# Side-chain replacements in a nanobody against a Chitinophaga DUF7674 protein

The target was a DUF7674 domain-containing protein from Chitinophaga, and the site was a mostly helical surface with a few loop residues.

Target sequence: MINQYEVPALIEDTVPVLRKALHQFPAVFHIYETVTCLSNYTLQQLRERHYSRAMPCLQLAGRLYERGNAVVKSAIEAHFLPALSAIPVADAVNRIKLYSLIPASLYNQFIQQQLSGHTQINPQ

Starting nanobody sequence: QLQLVESGGGLVQAGGSLRLSCTASGSIYIAGWFRQGPGKEREFVAVIEWIGGSTYYVDSVKGRFTISRDNAKNTLYLQMNSLKSEDTAVYYCAAQAAPNSYTAYWGKGTRVTVSS

Predicted complex (target, then binder):
Amino acid sequence: MINQYEVPALIEDTVPVLRKALHQFPAVFHIYETVTCLSNYTLQQLRERHYSRAMPCLQLAGRLYERGNAVVKSAIEAHFLPALSAIPVADAVNRIKLYSLIPASLYNQFIQQQLSGHTQINPQ
Amino acid sequence: QLQLVESGGGLVQAGGSLRLSCTASGSIYIAGWFRQGPGKEREFVAVIEWIGGSTYYVDSVKGRFTISRDNAKNTLYLQMNSLKSEDTAVYYCAAQAAPNSYTAYWGKGTRVTVSS
């Protein structure tokens, strides 16, 4: 089971471009900010249709949700999945591609957030 | 400013043991050990939350490594048993001094080499 203190290194290994951003704060002790860094990057890549860059991020988030402890799962639910809901539906190709890339481990929770119609509250 | 000084690294044969120490110059809220192996990114090893004493380990060291603290000496320990060649790394102590601090303090590291 993955705990919150392992997450920054997993992100750096998977998405090396984020190393500099994660080193600007004590990421190893701040799981919500760490997951937000991943989600902002993922959202940016999806908006720019850089699917080859977004896919490793989505797969990592799926692995963190599947194998993470309660703290890690909560961070994915509160800070990663809501970012995916911000993708505009006006571009049907981008929307279809996004849904094809979402890992199976996240799919139910992502759909539940879509059906609720509510934005996740950031506990900051 | 919180200063962290590691000691206890060295050369050890596989299956051997080492104990790392990290002495802090001030208050600790949370502290832990991280390591960077040759050609690898820095990874989490173990963390202890100073209040309550909750401990966390990366799976690869569970049952072999034990993190502990001595509040009177303001010192963090890592007992490493059953060492493997993949445990070879520079080991860093890191700490956060207060719950709402956005500063992490890091030691300079101590080298552990596990020979086969």

Numbering runs sequentially along each chain, without an antibody scheme. The target presented aromatic Y5 and F29, nonpolar P26 and V28, and polar or charged N3, E6, R19, H23, H30 and E33. Every structure here was computed, and each statement about binding is a prediction drawn from a modelled interface, not a measurement.

Each design was built from and compared with the working design, the best so far, initially the starting nanobody.

## E to Y at position 49, A to W at 94, Q to L at 96, T to M at 103

Binder E49, in the second variable loop, hydrogen-bonded to target Y5. In the third loop, A94 and Q96 rested against target F29, while T103 grazed P26. With these replacements the design ranked worse. No reliable pose emerged, so crowding by tryptophan and loss of the hydrogen bond were only possible explanations.

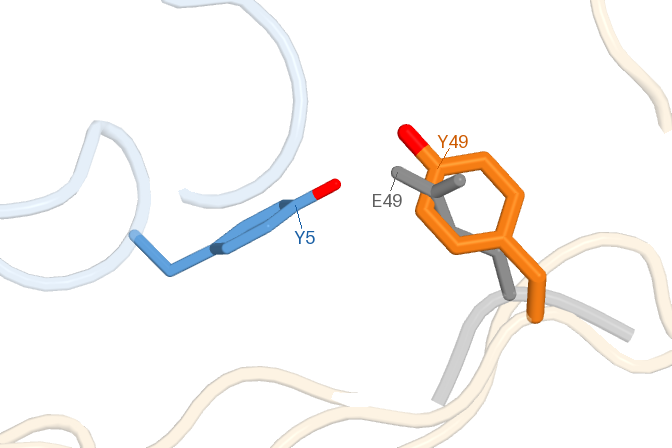
E to Y at position 49 is overlaid on the earlier pose beside target Y5, with the old side chain gray, the new one orange and target residues blue. Only one of the repeated predictions is pictured each time, with dashes for its possible hydrogen bonds; a bond that most other predictions lack is treated as absent in the text.

## I to M at position 30, E to D at 49, Q to H at 96, S to Q at 101

Binder I30, in the first variable loop, touched target Y5 and F29. The binder's E49 bonded to Y5, its Q96 met F29, and its S101 made a backbone hydrogen bond with H30. Predicted binding was reduced, and the placement was uncertain. Aspartate may have been too short to reach Y5, but no replacement was isolated.

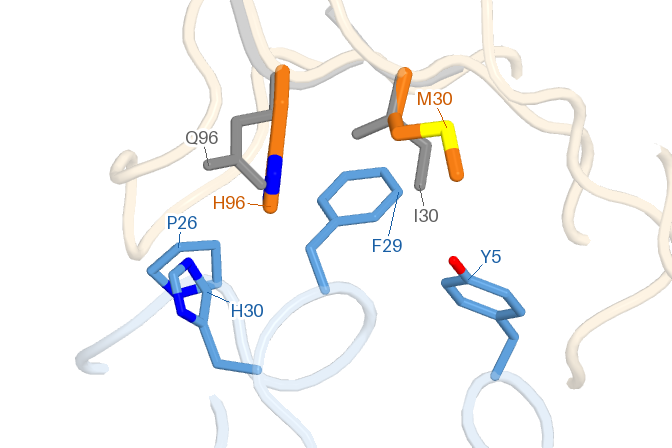
Q to H at position 96 and I to M at 30 are overlaid on the earlier pose near target Y5, P26, F29 and H30.

## V to I at position 47, E to Q at 49, S to E at 101, A to R at 104

Binder V47, just before the second loop, joined E49 in contacting target Y5. Binder S101 bonded to target H30, and A104 lay against target P26 and F29. The modelled interaction got weaker, with no dependable pose. One guess was that a long, charged arginine suited that nonpolar patch poorly.

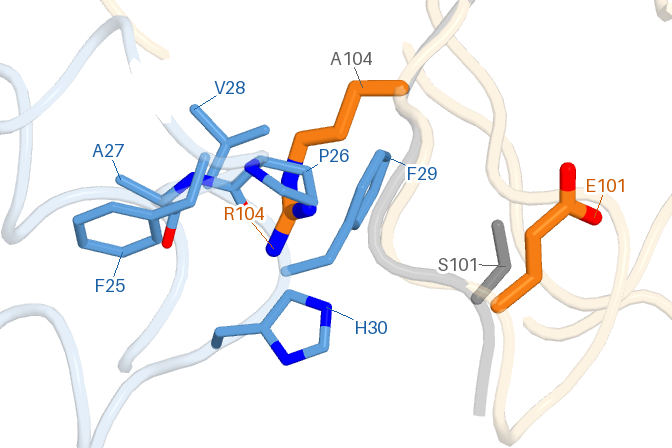
A to R at position 104 and S to E at 101 are overlaid on the earlier pose beside target F25 through H30.

## Y to P at position 56

Binder Y56, on the strand after the second loop, leaned on target N3 and Y5. Proline ranked worse and left the pose unresolved. It removed both an aromatic ring and a backbone hydrogen-bond donor, and either could have mattered.

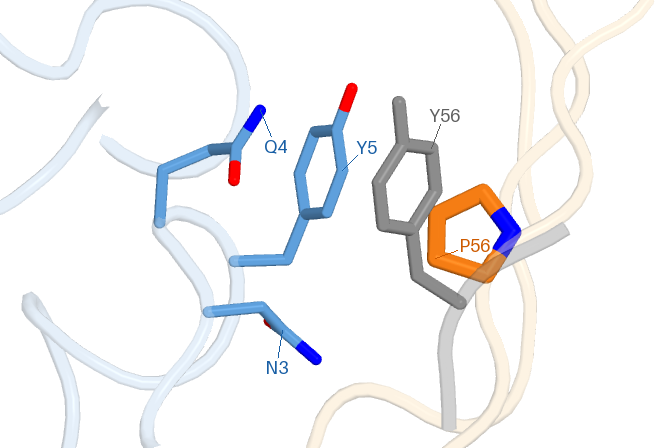
Y to P at position 56 appears with target N3, Q4 and Y5.

## Q to K at position 96, Y to M at 102

Binder Q96 touched target F29, while Y102 contacted target H30 and hydrogen-bonded to E33. Predicted binding improved, and this became the working design.

K96 lay against target F29 and H30 and hydrogen-bonded to the F29 backbone, while M102 touched E33. The pose shifted: in the binder's framework, F34 reached target P26, E41 bonded to H23, and F44 moved from Y5 and E6 to V28. Lysine plausibly helped because its carbon chain can cover a ring while its amine reaches a backbone carbonyl, though the pair was not separated here.

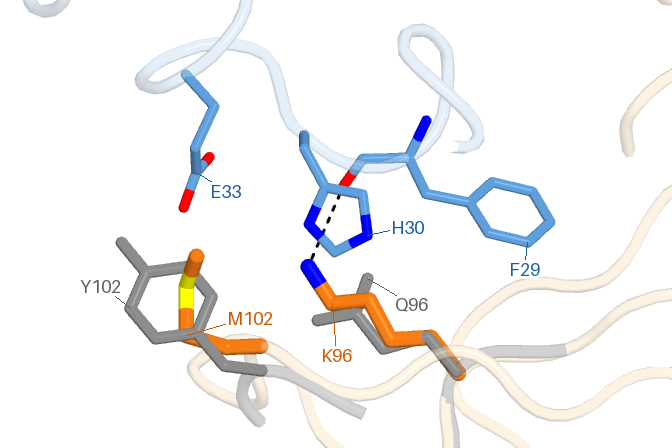
Y to M at position 102 and Q to K at 96 appear with target F29, H30 and E33, the old binder overlaid on the new pose.

## I to E at position 30

Binder I30 sat against target Y5 and F29. With glutamate, predicted binding was essentially unchanged, and isoleucine stayed. E30 kept both contacts and hydrogen-bonded to Y5, but the pose shifted, returning binder F44 to target Y5 and E6 and undoing the recent gains at P26, H23 and V28. These effects may have cancelled.

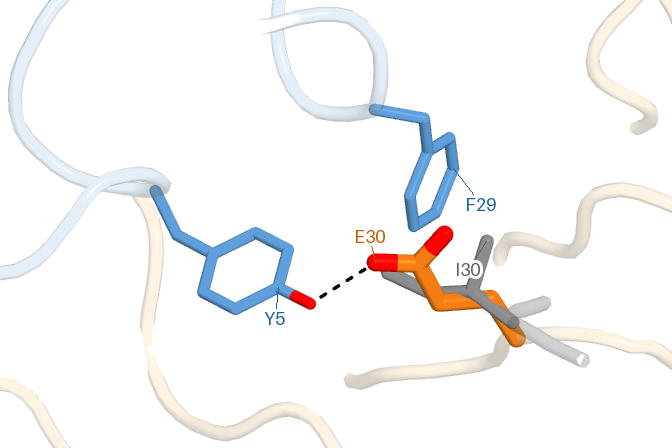
I to E at position 30 appears with target Y5 and F29.

## Y to L at position 56

Binder Y56 now rested on target Y5 and E6. Leucine ranked far worse and could not be placed reliably. Hydrophobic bulk alone was apparently no substitute for a flat ring with a polar group.

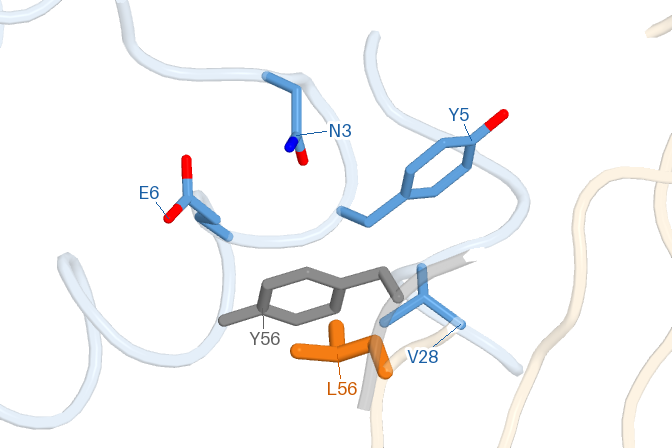
Y to L at position 56 is shown near target N3, Y5, E6 and V28.

## I to T at position 30

This replacement put a smaller, polar residue where binder I30 met target Y5 and F29. The modelled interaction weakened. T30 still touched both rings, but among other changes binder F34 lost target P26 and V47 lost F29. Looser packing nearby was a possible cause.

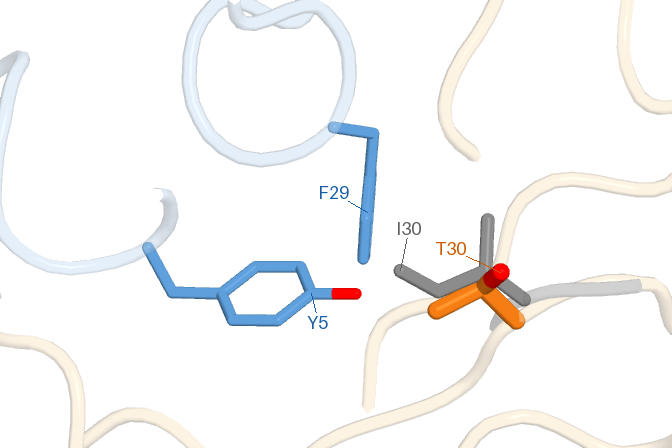
I to T at position 30 is drawn beside target Y5 and F29.

## M to R at position 102

Binder M102, in the third loop, lay against target E33. Arginine ranked better and was carried forward. R102 formed a salt bridge with E33, so the likely gain came from giving an acidic residue an oppositely charged partner in place of a neutral one.

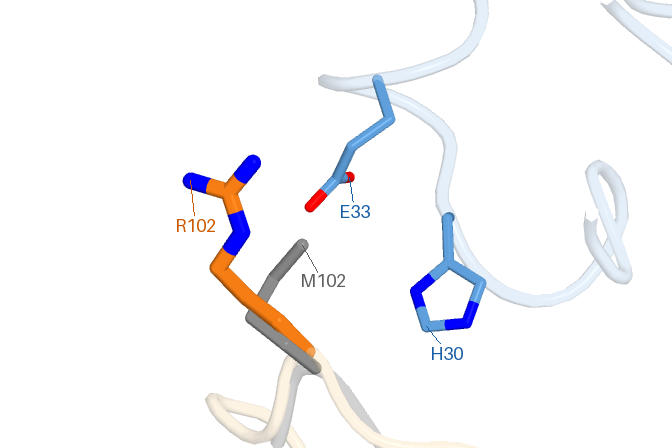
M to R at position 102 appears with target H30 and E33.

## V to F at position 47, E to A at 49, A to V at 94, R to L at 102

Binder V47 touched target Y5 and F29, E49 bonded to Y5, A94 met F29, and R102 paired with E33. Predicted binding was greatly reduced, and no trustworthy pose remained. Removing the hydrogen-bonding and salt-bridging groups while enlarging position 47 offered several possible causes.

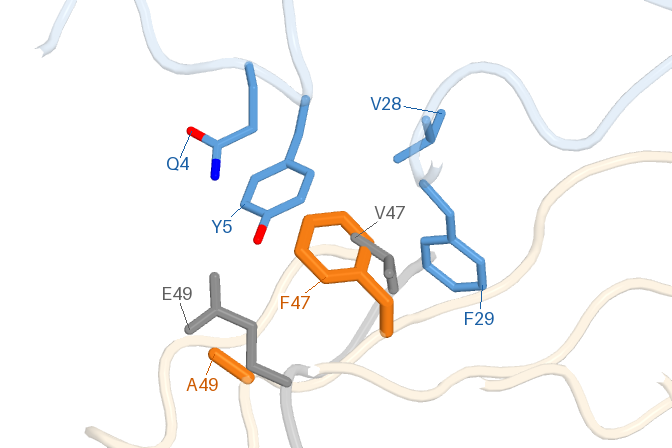
V to F at position 47 and E to A at 49 appear with target Q4, Y5, V28 and F29.

## A to M at position 31, E to M at 49

Binder A31 only brushed target F29, whereas E49 lay against Y5 and hydrogen-bonded to it. The design ranked far worse, without a reliable placement. Methionine is a poor hydrogen-bond acceptor, which may have hurt at 49, though extra bulk at 31 could also have contributed.

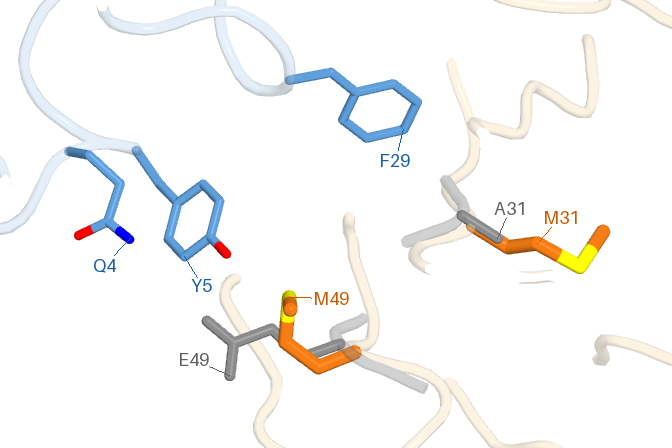
E to M at position 49 and A to M at 31 are shown with target Q4, Y5 and F29.

## Y to A at position 56, K to R at 96

Binder Y56 covered target Y5 and E6, and K96 engaged target F29 and H30. The modelled interaction got much weaker, and the pose was uncertain. Given the leucine result, losing the ring at 56 could have been enough, so arginine's own effect remained unknown.

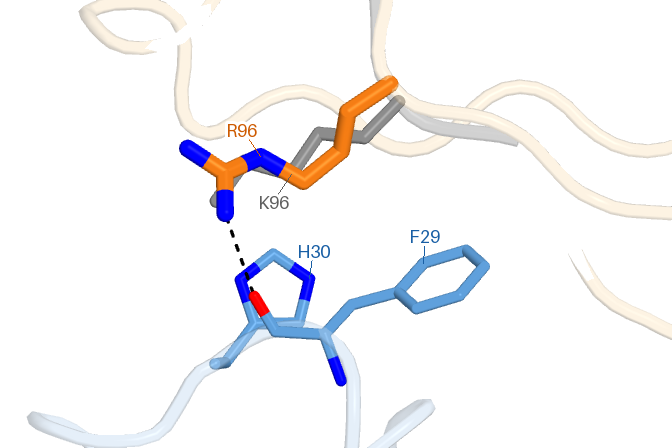
K to R at position 96 appears beside target F29 and H30.

## K to S at position 96

Binder K96 lay along target F29 and H30 and bonded to the F29 backbone. Serine sharply reduced predicted binding. S96 scarcely reached F29, and binder R42 lost its backbone hydrogen bond with target H23. This lone replacement suggested that lysine's reach and amine were important.

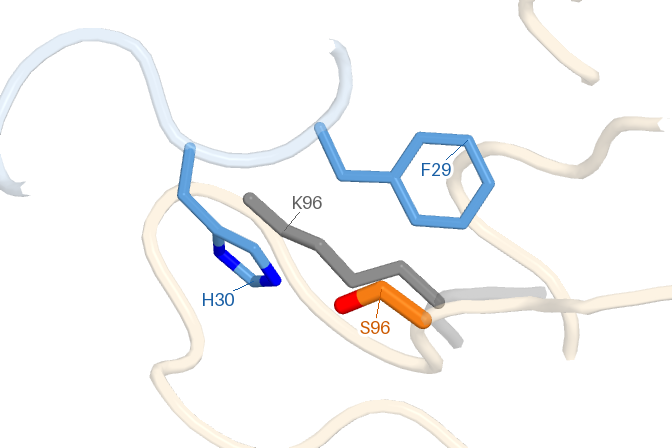
K to S at position 96 is drawn with target F29 and H30.

## A to I at position 31, Y to H at 56, A to V at 94, A to T at 104

Binder A31 grazed target F29, Y56 met Y5 and E6, A94 touched F29, and A104 touched P26. The modelled interaction got stronger, and all four replacements entered the working design.

I31 still only grazed target F29, while H56 and V94 kept their predecessors' partners. T104 held target P26 and added a hydrogen bond to H30, although binder I30 lost Y5. Threonine's methyl and hydroxyl plausibly suited that mixed surface, and histidine preserved a flat ring, but the gain could not be assigned to one replacement.

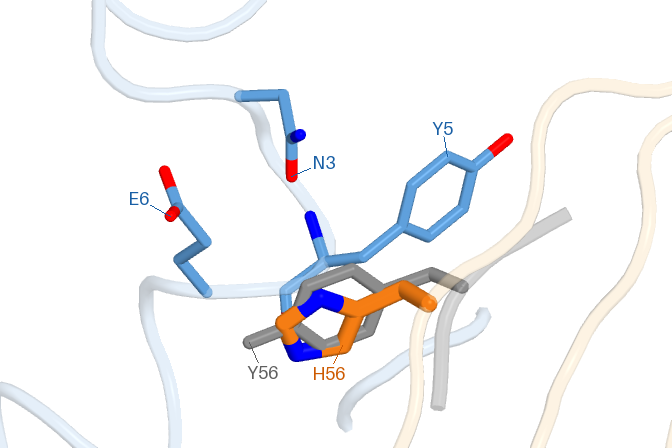
Y to H at position 56 appears with target N3, Y5 and E6.

## I to V at position 30, V to Y at 47, A to V at 95, S to E at 101

Binder I30 touched target F29, and V47 touched both Y5 and F29. Binder A95 and S101 skimmed target F29 and H30, respectively. This design ranked far worse and had no credible pose. As with phenylalanine earlier, a ring at 47 may have crowded the target, though neither was tested alone.

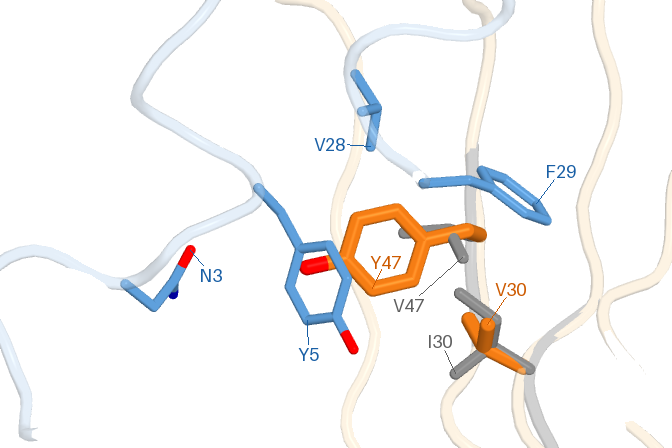
V to Y at position 47 and I to V at 30 are overlaid on the earlier pose near target N3, Y5, V28 and F29.

## H to V at position 56, T to N at 104

Binder H56 rested on target Y5 and E6, while T104 touched P26 and bonded to H30. Predicted binding fell steeply. Yet V56 and N104 kept those interactions, so the contacts did not explain the drop. It did match the other losses seen without an aromatic ring at 56.

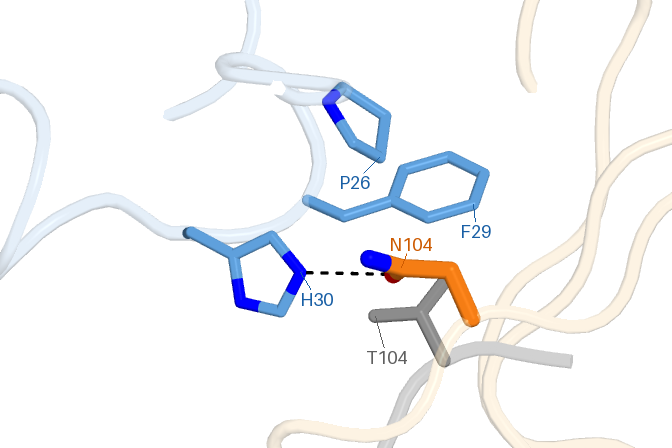
T to N at position 104 is shown with target P26, F29 and H30.

## V to A at position 94, K to L at 96

Binder V94 and K96 both contacted target F29, with lysine also bonding to its backbone and touching H30. The pair of replacements ranked worse. A94 hardly reached F29, and L96 touched F29 and H30 without the hydrogen bond. Either loss could have been responsible.

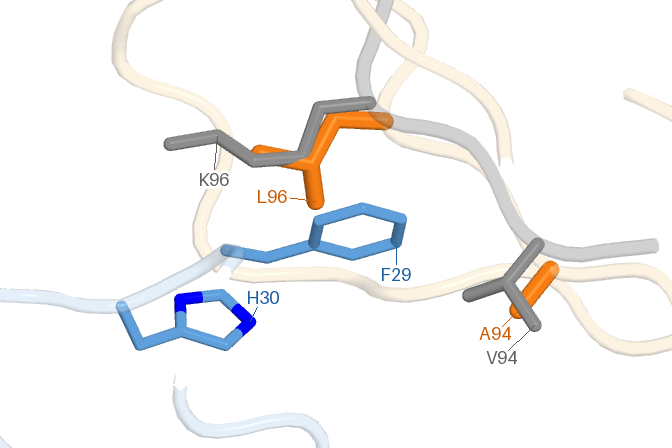
K to L at position 96 and V to A at 94 appear with target F29 and H30.

## V to A at position 47

Binder V47 nestled against target Y5 and F29. Alanine made the modelled interaction much weaker. The nanobody adopted a different pose, with A47 faintly contacting target I111 and L115. Valine's branched side chain probably helped seat the binder against the two rings.

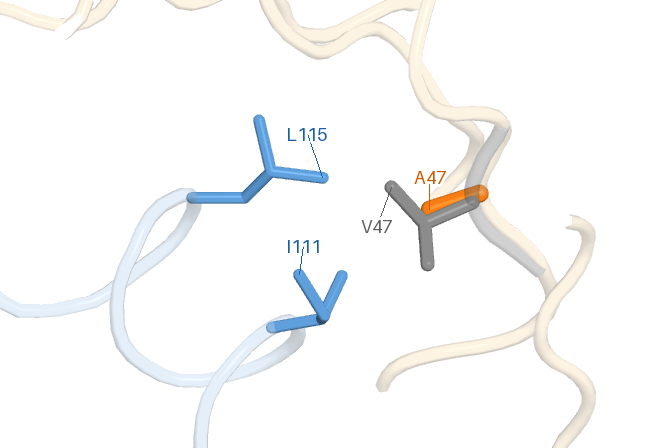
V to A at position 47 appears with target I111 and L115, the old binder overlaid on the new pose.

## The best design and what the predictions favored

The best design was the one that introduced I31, H56, V94 and T104 while retaining K96 and R102. It ranked far better than the start, and its predicted interface was moderately confident.

Final sequence: QLQLVESGGGLVQAGGSLRLSCTASGSIYIIGWFRQGPGKEREFVAVIEWIGGSTHYVDSVKGRFTISRDNAKNTLYLQMNSLKSEDTAVYYCVAKAAPNSRTTYWGKGTRVTVSS

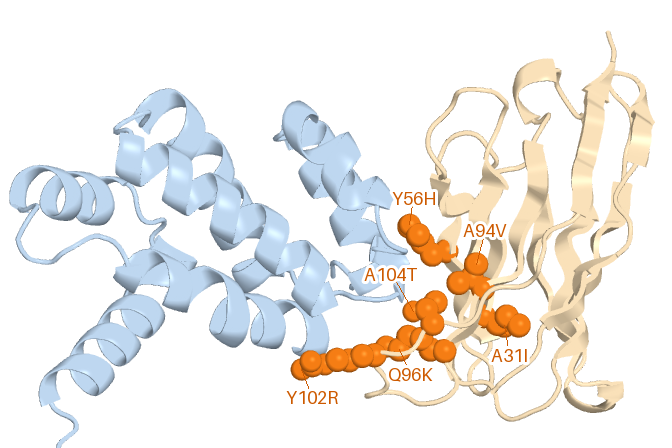
The whole final complex is shown with the target pale blue, the binder pale orange and side chains that differ from the start as orange spheres.

The predictions favored close packing around target Y5 and F29, supported by polar contacts. The clearest preferences on the binder were compact valine at 47 against both rings, lysine at 96 reaching the F29 backbone, and a flat ring, tyrosine or histidine, at 56 against Y5 and E6. Binder E49 hydrogen-bonded to Y5, and every design replacing it ranked lower, though always with other changes.

Binder I30, F34 and V94 added nonpolar contact with target F29, with glutamate tolerated at 30, and T104 spanned target P26 and H30. Binder E41 paired with target R19 and, with R42, held H23, while F44 covered V28 and W106 covered P26; these framework positions were never varied. Arginine was favored over methionine at 102, although its salt bridge to target E33 was not among the final model's contacts.

The predictions argued against shrinking binder 47 or 96, removing the aromatic ring at 56, or placing threonine at 30, and more tentatively against large aromatics at 47 or giving up glutamate at 49.